Engineer: The target is an HD domain-containing protein from Apibacter muscae, possibly just one domain of it: MNYYQLVQDARQFSILAHKEQKYGAYPYDIHLGHVVEVLIRNAVGFYSEEDYTLLAVAWLHDILEDTNTSKEQLNIRFNINIAEIVYALTDGKGNTRKEKKEEVYKKIIYNQEAIIVKLADRIANVEFSLIHGNIEKIKKYYTEQKDLENYIKPNISTNLGKILFEYLEKIFTNNIYLIK

The starting binder is a nanobody, numbered sequentially rather than by an antibody scheme: QVQLQESGGGLVQAGGSLRLSCAASGNISGIISMGWYRQAPGKERELVASIMRLGFTLYADSVKGRFTISRDNAKNTVYLQMNSLKPEDTAVYYCAAFGPLFGSGSRPSPSGNFYWGQGTQVTVSS

Backbone model:
């Protein structure tokens, strides 16, 4: 297995599928690459199937939510494990924000790779908001931290997941003065 | 503590090129991105370019295609290659190192998550 090529394929596929989508004023791949950076900065590499799965999923994690790509296309193009993790990260069905949120968290908590990518995604969003001084986004993420605390924290069973959650907690503690 | 050693800058005619460098030292483990901001007289300091450890880059729209930021991880140094310079690029350029855990206990301000260089004047004459 060429793990590096699998991750580069996920990157290329994701960039094409997201087309003209933006993240703030930037192409969406800036956000996706930031999530990958968070993972690698925390010692995810190209040494194991788990490593390359996390990196590939980081590139693909919004593809079912934001594009016309189907779960079946992910399975054929990559594999069933990657497709299932991306599916777990995709918003749930329901008519209200609360119902959608509860369904997504229900899927995430049963998959440790989904937990890890969810945490890396949130870290990337918070770091980006801090870099650009977006106080309103920082306040929003602080409010939403309760959900991660309630749904994600009790279900983390990996060392990497624990490290990422603790890092996120430290970010908010250190920056509390921006939130008041 | 992080120290930033800047070099480069100066006076150049429009259409010319300059290269800035910035080396980080000290307790650098908390830096997640480095780059440059610039401030012209009477204006706010604005992002010019930044780069993360793995090479993901951000550029201001006004410099896209003309400026290139790069990183040498072994030296903890970032470089800004500035081509096709315009008089509008005239400013003091500040190297910046960002970390979300920097500045604990500081006055509430987004700039508290940065360490700053002393600034380098870039002047582009017509």
């Amino acid at each position: 297995m060429n793990y590096y090529q699998l991750v580069q394929d996920a990157r290329q596929f994701s960039i094409l599928a997201h087309k003209e989508q933006k993240y703030g004023a930037y192409p969406y791949d800036i956000h996706l690459g930031h999530v990958v950076e968070v993972l690698i900065r925390n010692a995810v590499g190209f040494y194991s199937e788990e490593d390359y799965t996390l990196l590939a999923v980081a590139w693909l994690h919004d593809i079912l939510e934001d594009t016309n790509t189907s779960k079946e296309q992910l399975n054929i193009r990559f594999n069933i494990n990657i497709a299932e993790i991306v599916y777990a990260l995709t918003d749930g069905k329901g008519n209200t924000r609360k119902e959608k949120k509860e369904e997504v968290y229900k899927k995430i908590i049963y998959n440790q790779e989904a937990i890890i990518v969810k945490l890396a995604d949130r870290i990337a969003n918070v770091e980006f908001s801090l870099i650009h001084g977006n106080i309103e986004k920082i306040k929003k993420y602080y409010t939403e931290q309760k959900d991660l605390e309630n749904y994600i924290k009790p279900n983390i069973s990996t060392n990497l997941g624990k490290i990422l959650f603790e890092y996120l907690e430290k970010i908010f503690t250190n920056n509390i003065y921006l939130i008041k | 503590q992080v120290q930033l050693q800047e070099s480069g800058g100066g006076l150049v005619q429009a259409g010319g090129s300059l290269r800035l460098s910035c080396a980080a030292s000290g307790n650098i483990s908390g830096i997640i991105s480095m780059g440059w901001y610039r401030q012209a007289p009477g204006k706010e300091r604005e992002l010019v370019a930044s780069i993360m450890r793995l090479g993901f880059t951000l550029y201001a729209d006004s410099v896209k295609g003309r400026f290139t930021i790069s990183r040498d991880n072994a030296k903890n140094t970032v470089y800004l290659q500035m081509n096709s310079l315009k008089p509008e690029d005239t400013a003091v350029y500040y190297c910046a190192a960002f970390g979300p855990l920097f500045g604990s206990g500081s006055r509430p301000s987004p700039s508290g998550n940065f360490y700053w260089g002393q600034g380098t004047q870039v002047t582009v004459s017509s």

How does it sit?

Analyst: Structures and binding outcomes here all come from computation, so experiments might show something different. The site is mostly helical. The binder's CDR2 lies against target Tyr26, Ile30, Gly33, His34, Glu37 and Ile40, while Ile32 in CDR1 meets target Arg41 and Glu127. CDR3 covers target Leu130, Ile131 and the helix running from Tyr167 to Tyr177, forming hydrogen bonds to Asn174 and Asn175. This design is the baseline until a trial improves on it.

Engineer: What does p.Gly112Leu do in CDR3?

Analyst: Predicted binding is much weaker. The binder's Gly112 only grazes target Tyr177, and with leucine the model finds no reliable binding arrangement. The loop may need glycine's small size or backbone freedom here.

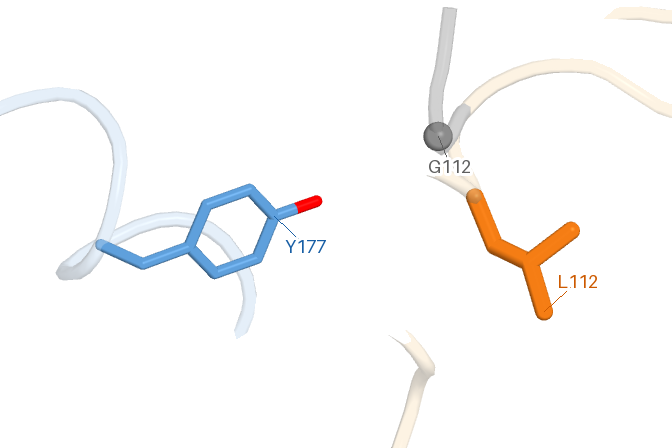
Close-up of p.Gly112Leu near target Tyr177, with the old side chain gray, the new one orange and target residues blue. These views use one predicted model apiece and draw its polar contacts as dashes; some don't hold up in repeat predictions, and the text doesn't count them.

Engineer: And p.Phe98Ala, also in CDR3?

Analyst: It is predicted to bind far more weakly. The binder's Phe98 rests on target Leu130 and Ile131. With alanine the nanobody docks differently, and this position merely brushes target Glu37 and Arg41. A methyl group probably cannot cover the hydrophobic patch that the ring does.

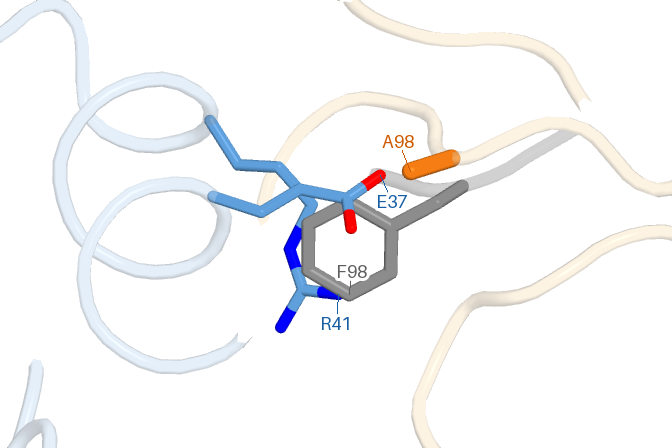
Close-up of p.Phe98Ala with target Glu37 and Arg41.

Engineer: How about p.Leu54Met+p.Phe114Tyr, in CDR2 and CDR3?

Analyst: Predicted binding is far weaker, and no dependable complex emerges. In the baseline, binder Leu54 sits against target Glu37 and Ile40, and binder Phe114 lightly touches target Ile131. Both substitutions look conservative, but methionine loses a branch and tyrosine adds a polar hydroxyl. Either could be responsible.

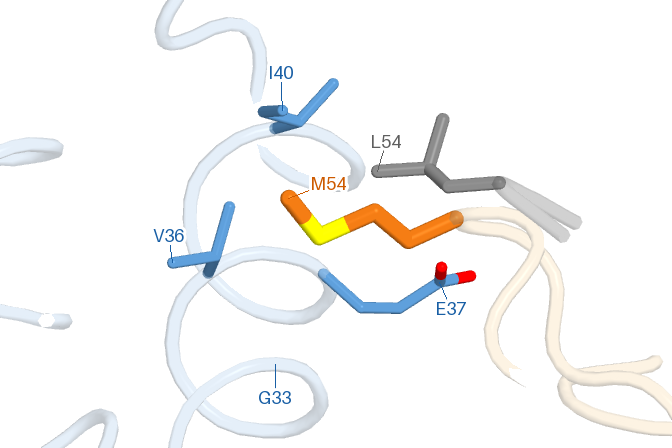
Close-up of p.Leu54Met with target Gly33, Val36, Glu37 and Ile40.

Engineer: What comes of p.Phe98Val+p.Ser109Trp, both in CDR3?

Analyst: The pair is predicted to bind much more weakly. The nanobody adopts another orientation, with its Val98 against target Arg41. Binder position 109, formerly just grazing target Tyr177, now puts tryptophan on target Leu130 and Ile131 and makes a backbone hydrogen bond to Tyr167. So another ring occupies the patch vacated by binder Phe98, without restoring predicted binding.

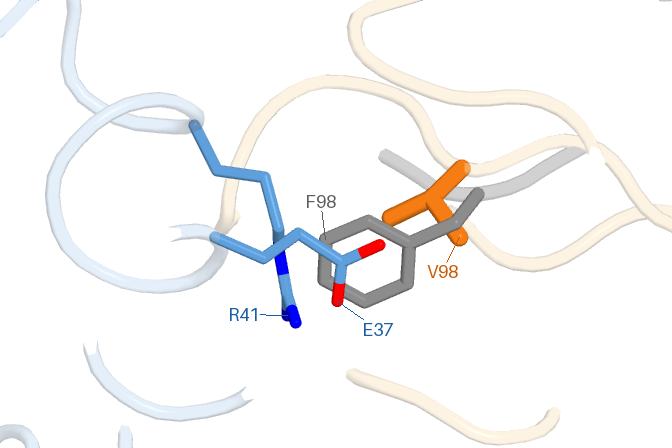
Close-up of p.Phe98Val with target Glu37 and Arg41.

Engineer: What about p.Phe56Asp in CDR2?

Analyst: That makes predicted binding much weaker. The binder's Phe56 lies against target Gly33, Glu37 and Trp59, whereas aspartate hardly reaches Gly33 and His34. The likely costs are lost nonpolar surface and a negative charge near the target's acidic Glu37.

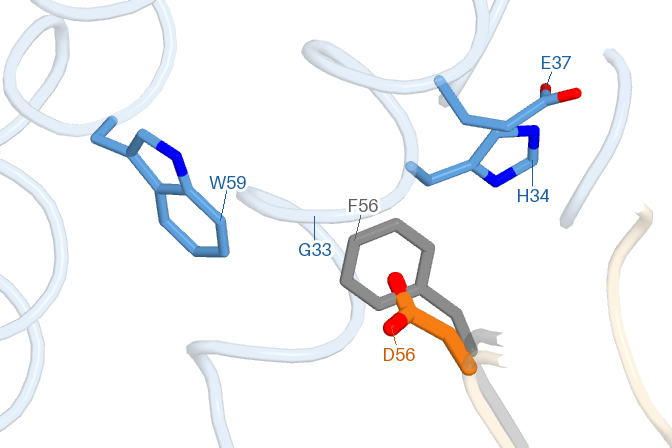
Close-up of p.Phe56Asp with target Gly33, His34, Glu37 and Trp59.

Engineer: How does p.Gly103Asn in CDR3 fare?

Analyst: Predicted binding is stronger, and this becomes the baseline. The binder's Gly103 has no consistent partner, and asparagine only skims target Asn174. Elsewhere, binder Asn113 gains a hydrogen bond to Asn174, and binder Met52 and Arg53 settle against target Ile30 and Glu37, respectively. The benefit may be indirect, since asparagine is less flexible than glycine and could steady the loop.

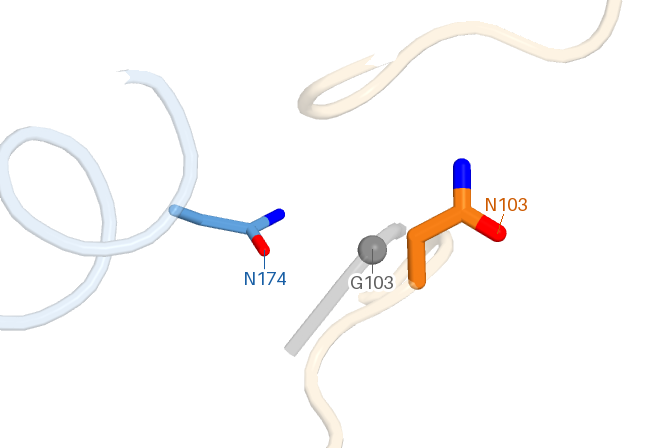
Close-up of p.Gly103Asn with target Asn174.

Engineer: And p.Asn113Leu, further along CDR3?

Analyst: This variant is predicted to bind far more weakly. The binder's Asn113 hydrogen-bonds to target Asn174 and Asn175, and with leucine no credible placement is found. Leucine is similar in size, but its side chain cannot form hydrogen bonds, which suggests that the amide matters.

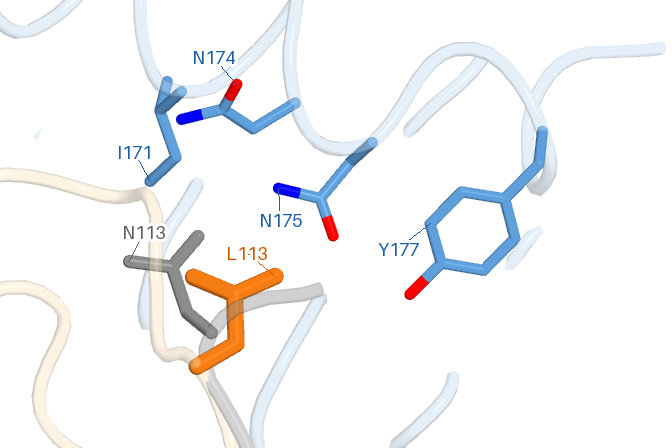
Close-up of p.Asn113Leu with target Ile171, Asn174, Asn175 and Tyr177.

Engineer: What happens with p.Phe98Leu+p.Asn113Asp?

Analyst: Predicted binding is much weaker, with the docking left uncertain. In this baseline, binder Phe98 contacts target Glu127, Leu130 and Ile131, and leucine offers them no broad, flat face. At binder position 113, aspartate keeps asparagine's shape but adds charge and loses the side-chain donor available to target Asn174 and Asn175. This trial cannot separate those effects.

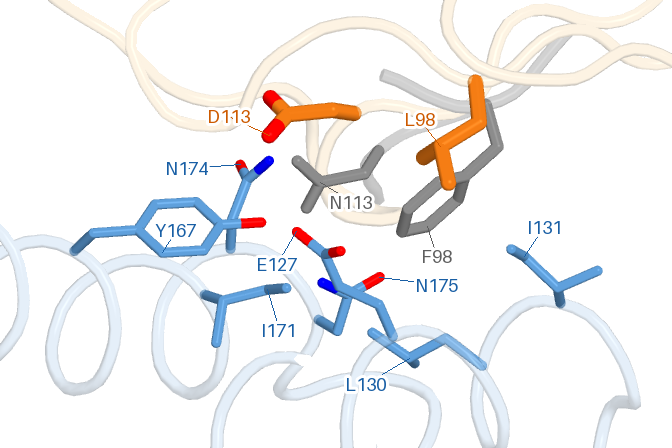
Close-up of p.Phe98Leu+p.Asn113Asp with target Glu127, Leu130, Ile131, Asn174 and Asn175.

Engineer: Does p.Pro110Val in CDR3 change anything?

Analyst: Predicted binding is essentially unchanged, so the baseline keeps proline. The binder's Pro110 leans on target Tyr177, while valine finds no lasting partner. Binder Ser33 also loses target Ile131, and binder Pro108 loses target Ile176. Those contacts apparently contribute little.

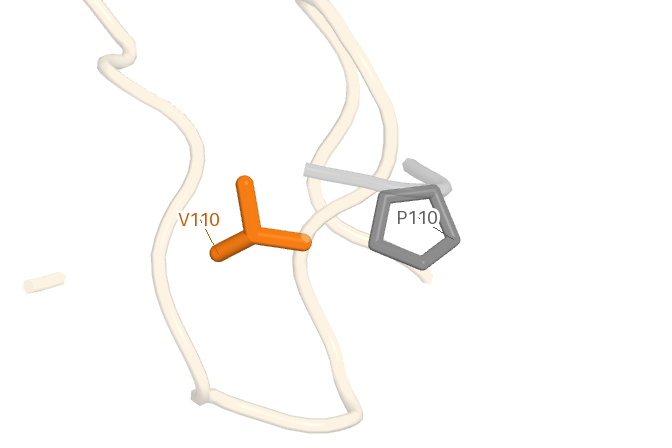
Close-up of p.Pro110Val, with no target residue near enough to be drawn.

Engineer: What does p.Arg53Tyr do in CDR2?

Analyst: Predicted binding becomes far weaker. The binder's Arg53 lies against target Glu37 and forms a salt bridge with it. Uncharged tyrosine cannot do that, and only brushes target Phe46 as the nanobody shifts. Binder framework residues Tyr37 and Leu47 lose their contacts with target Ile131 and His132. New contacts elsewhere, including binder Leu101 on target Tyr167, do not compensate. Losing the charge is a plausible cause, though the bulky ring could also disturb the loop.

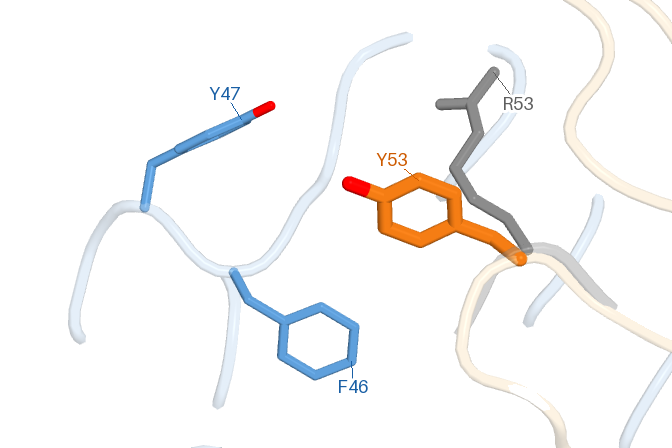
Close-up of p.Arg53Tyr with target Phe46 and Tyr47.

Engineer: How about p.Ile32Val+p.Pro108Arg, in CDR1 and CDR3?

Analyst: This design is predicted to bind more tightly, and both substitutions enter the baseline. Binder Ile32 has only glancing contacts by now, while the shorter valine sits properly against target Arg41 and Glu127. Binder Arg108 just grazes target Tyr177 and Leu178, where proline rested on Ile176 and Tyr177.

The nanobody shifts, bringing its Met52 onto target Glu37 and its Leu54 onto target Ile40, with a backbone hydrogen bond from Leu54 to Glu37. The framework contacts with target Ile131 and His132 disappear here too, so they seem dispensable. Better seating of CDR2 may explain the gain, but neither substitution can be credited alone.

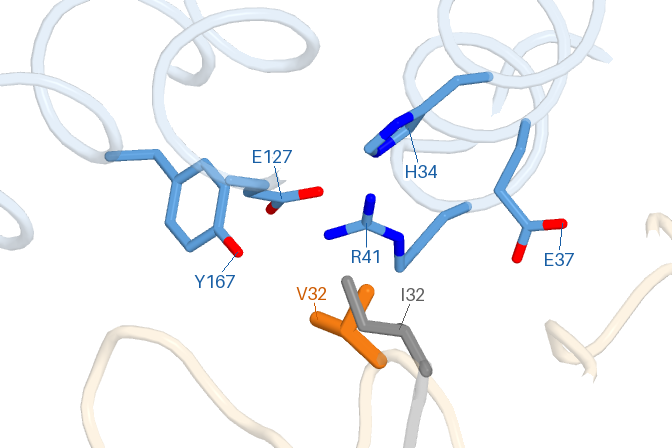
Close-up of p.Ile32Val with target His34, Glu37, Arg41, Glu127 and Tyr167.

Engineer: And p.Phe98Ser+p.Arg107Met, both in CDR3?

Analyst: Together they make predicted binding much weaker. In a different docking arrangement, binder Ser98 hydrogen-bonds to target Glu37, away from the ring's partners Glu127, Leu130 and Ile131. Binder Arg107 lies on target Tyr177, but methionine only skims Tyr167 and Asn174. The result fits a need for the ring at 98, although methionine may add to the loss.

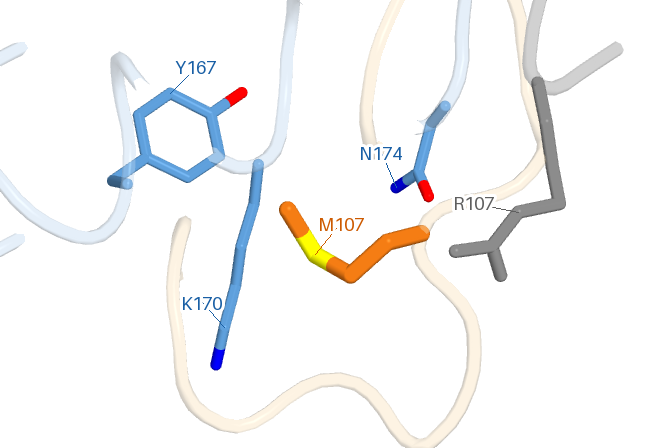
Close-up of p.Arg107Met with target Tyr167, Lys170 and Asn174.

Engineer: What about p.Pro100Leu in the same loop?

Analyst: It is predicted to bind much more weakly. The binder's Pro100 fits against target Glu127, Tyr167 and Ile171, and its backbone hydrogen-bonds to Asn174 and Asn175. Leucine contacts target Arg41 and Tyr167 but loses those bonds. The binder shifts, regaining framework contacts while its Met52 and Leu54 lose interactions with target Glu37. Proline's rigid ring probably holds the backbone in position for bonding.

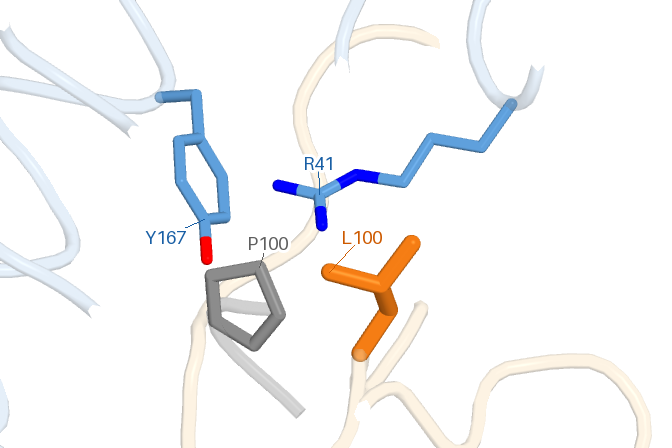
Close-up of p.Pro100Leu with target Arg41 and Tyr167.

Engineer: How does p.Met52His+p.Arg107Met fare, in CDR2 and CDR3?

Analyst: Predicted binding is far weaker, and the model settles on no trustworthy complex. The baseline has binder Met52 against target His34 and Glu37, and binder Arg107 against target Tyr177. Histidine may be too polar for the first spot, and methionine lacks arginine's charge at the second. Neither is tested alone, so the cause stays open.

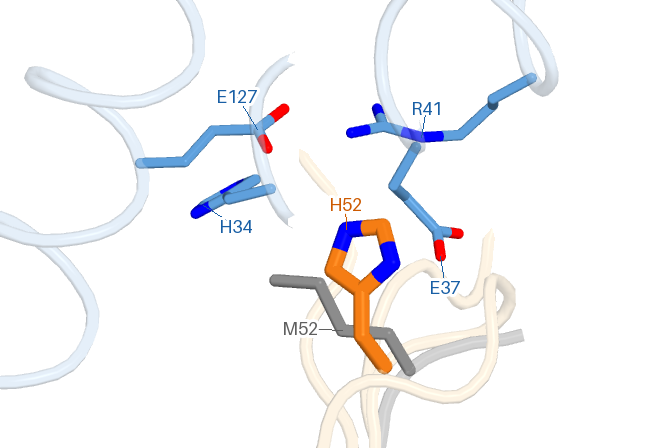
Close-up of p.Met52His with target His34, Glu37, Arg41 and Glu127.

Engineer: What comes of p.Met52Phe+p.Phe56Leu, both in CDR2?

Analyst: Predicted binding is stronger, making this the baseline. Binder Phe52 keeps target His34 and Glu37 and also reaches Ile131, spanning two parts of the site. Binder Leu56 meets target Ile30 and His34 in place of Gly33, Glu37 and Trp59. Binder Tyr37 recovers its hydrogen bond to the backbone of target Ile131. One side chain grows as its neighbor shrinks, so they may fit as a pair, with both staying hydrophobic.

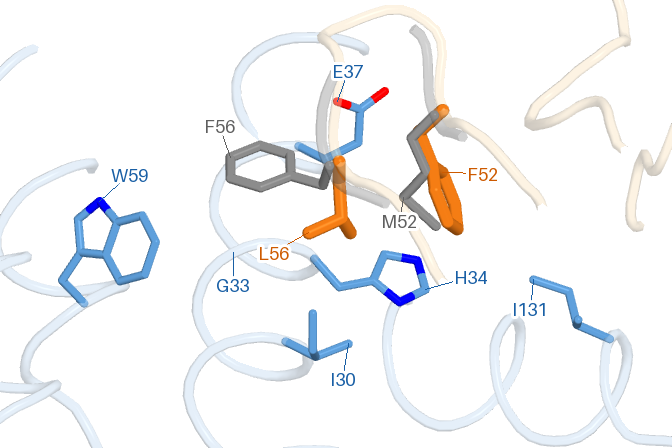
Close-up of p.Met52Phe+p.Phe56Leu with target Ile30, Gly33, His34, Glu37, Trp59 and Ile131.

Engineer: And p.Leu58Ala+p.Leu101Ile, in CDR2 and CDR3?

Analyst: The variant is predicted to bind far more weakly. Binder Ala58 still touches target Tyr26, though it has less surface to offer. Binder Ile101 keeps target Lys170 and Ile171 but loses Tyr167, and touches Asn174 without leucine's backbone hydrogen bond. Branching closer to the backbone may spoil that geometry, but either substitution could contribute.

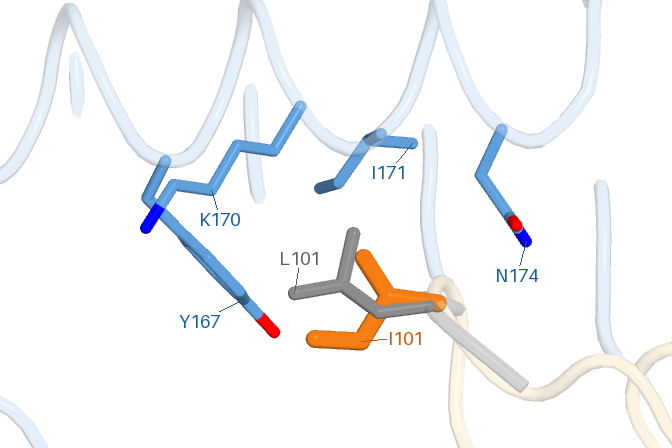
Close-up of p.Leu101Ile with target Tyr167, Lys170, Ile171 and Asn174.

Engineer: What does p.Leu58Asn do?

Analyst: Predicted binding is weaker. Binder Asn58 keeps target Tyr26 and adds Ile30. Binder Arg53 gains contact with target Arg41 and a backbone hydrogen bond to Glu37, while binder Tyr37 loses its bond to target Ile131. The added contacts do not explain a loss, but a polar amide may suit this nonpolar spot less well than leucine.

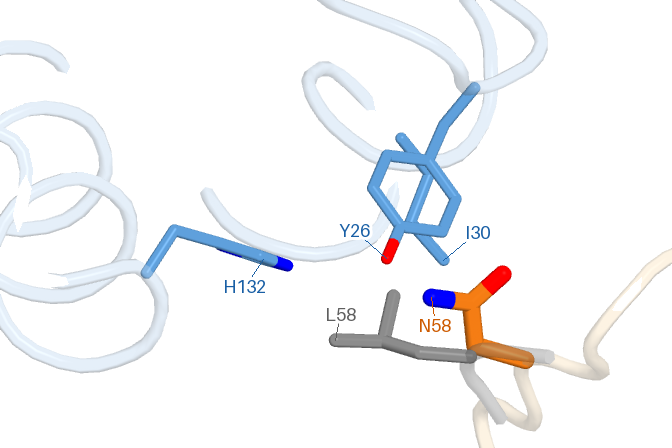
Close-up of p.Leu58Asn with target Tyr26, Ile30 and His132.

Engineer: How about p.Phe52Ala+p.Phe102Ala, in CDR2 and CDR3?

Analyst: That leaves predicted binding much weaker. Binder Ala52 loses target His34 and Ile131 and scarcely reaches Glu37, which binder Leu56 now contacts. Binder Ala102 preserves the backbone hydrogen bond to target Asn174. The contacts point toward a gap at 52, although the ring at 102 could also support its own loop.

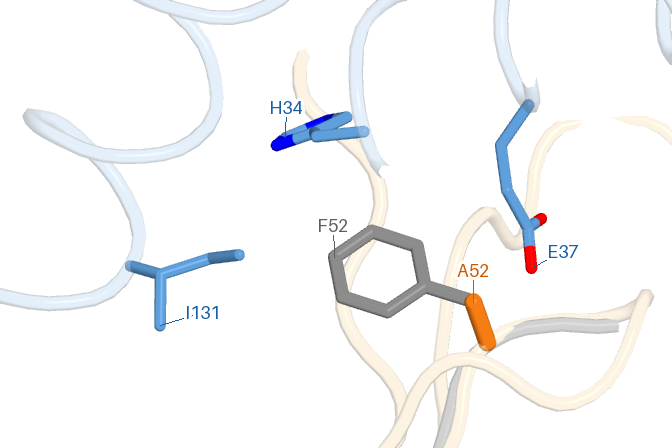
Close-up of p.Phe52Ala with target His34, Glu37 and Ile131.

Engineer: Which design comes out best overall?

Analyst: The one carrying p.Ile32Val+p.Met52Phe+p.Phe56Leu+p.Gly103Asn+p.Pro108Arg. It is predicted to bind much more tightly than the start, with a confidently modelled interface. Its sequence is: QVQLQESGGGLVQAGGSLRLSCAASGNISGIVSMGWYRQAPGKERELVASIFRLGLTLYADSVKGRFTISRDNAKNTVYLQMNSLKPEDTAVYYCAAFGPLFNSGSRRSPSGNFYWGQGTQVTVSS

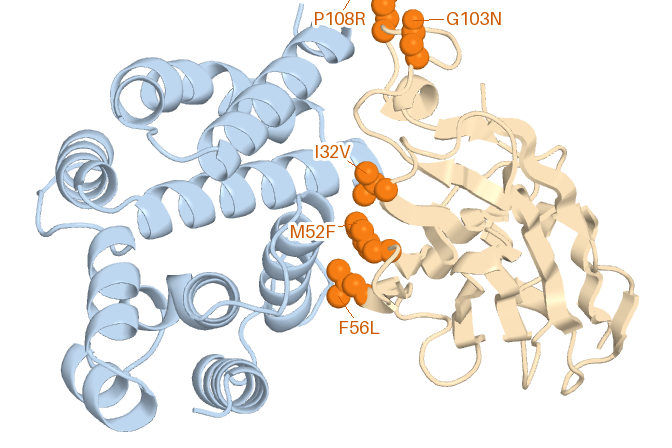
The whole final complex, with the target pale blue, the binder pale orange and side chains that differ from the start as orange spheres.

Engineer: So what does this target want from a binder?

Analyst: The predictions favor hydrophobic coverage held in place by hydrogen bonds. In CDR3, that means binder Phe98 over target Leu130 and Ile131, and binder Pro100 and Leu101 against target Tyr167 and Ile171. The binder's backbone from 100 to 102 and its Asn113 amide engage target Asn174 and Asn175. Glycine is preferred at binder position 112 and asparagine at 103, while 110 tolerates valine.

In CDR2, the predictions favor Phe52 paired with Leu56 around target His34, Leu58 on target Tyr26, and arginine over tyrosine at 53. Support for binder Val32, Leu54, Leu101, Arg107 and Arg108 comes only from paired substitutions, so their individual roles are less certain.

They disfavor shrinking the binder's Phe98, placing aspartate at 56 near target Glu37, making 58 polar, and putting leucine at 100, 112 or 113, where it probably disrupts the loop's shape or its hydrogen bonds to the target.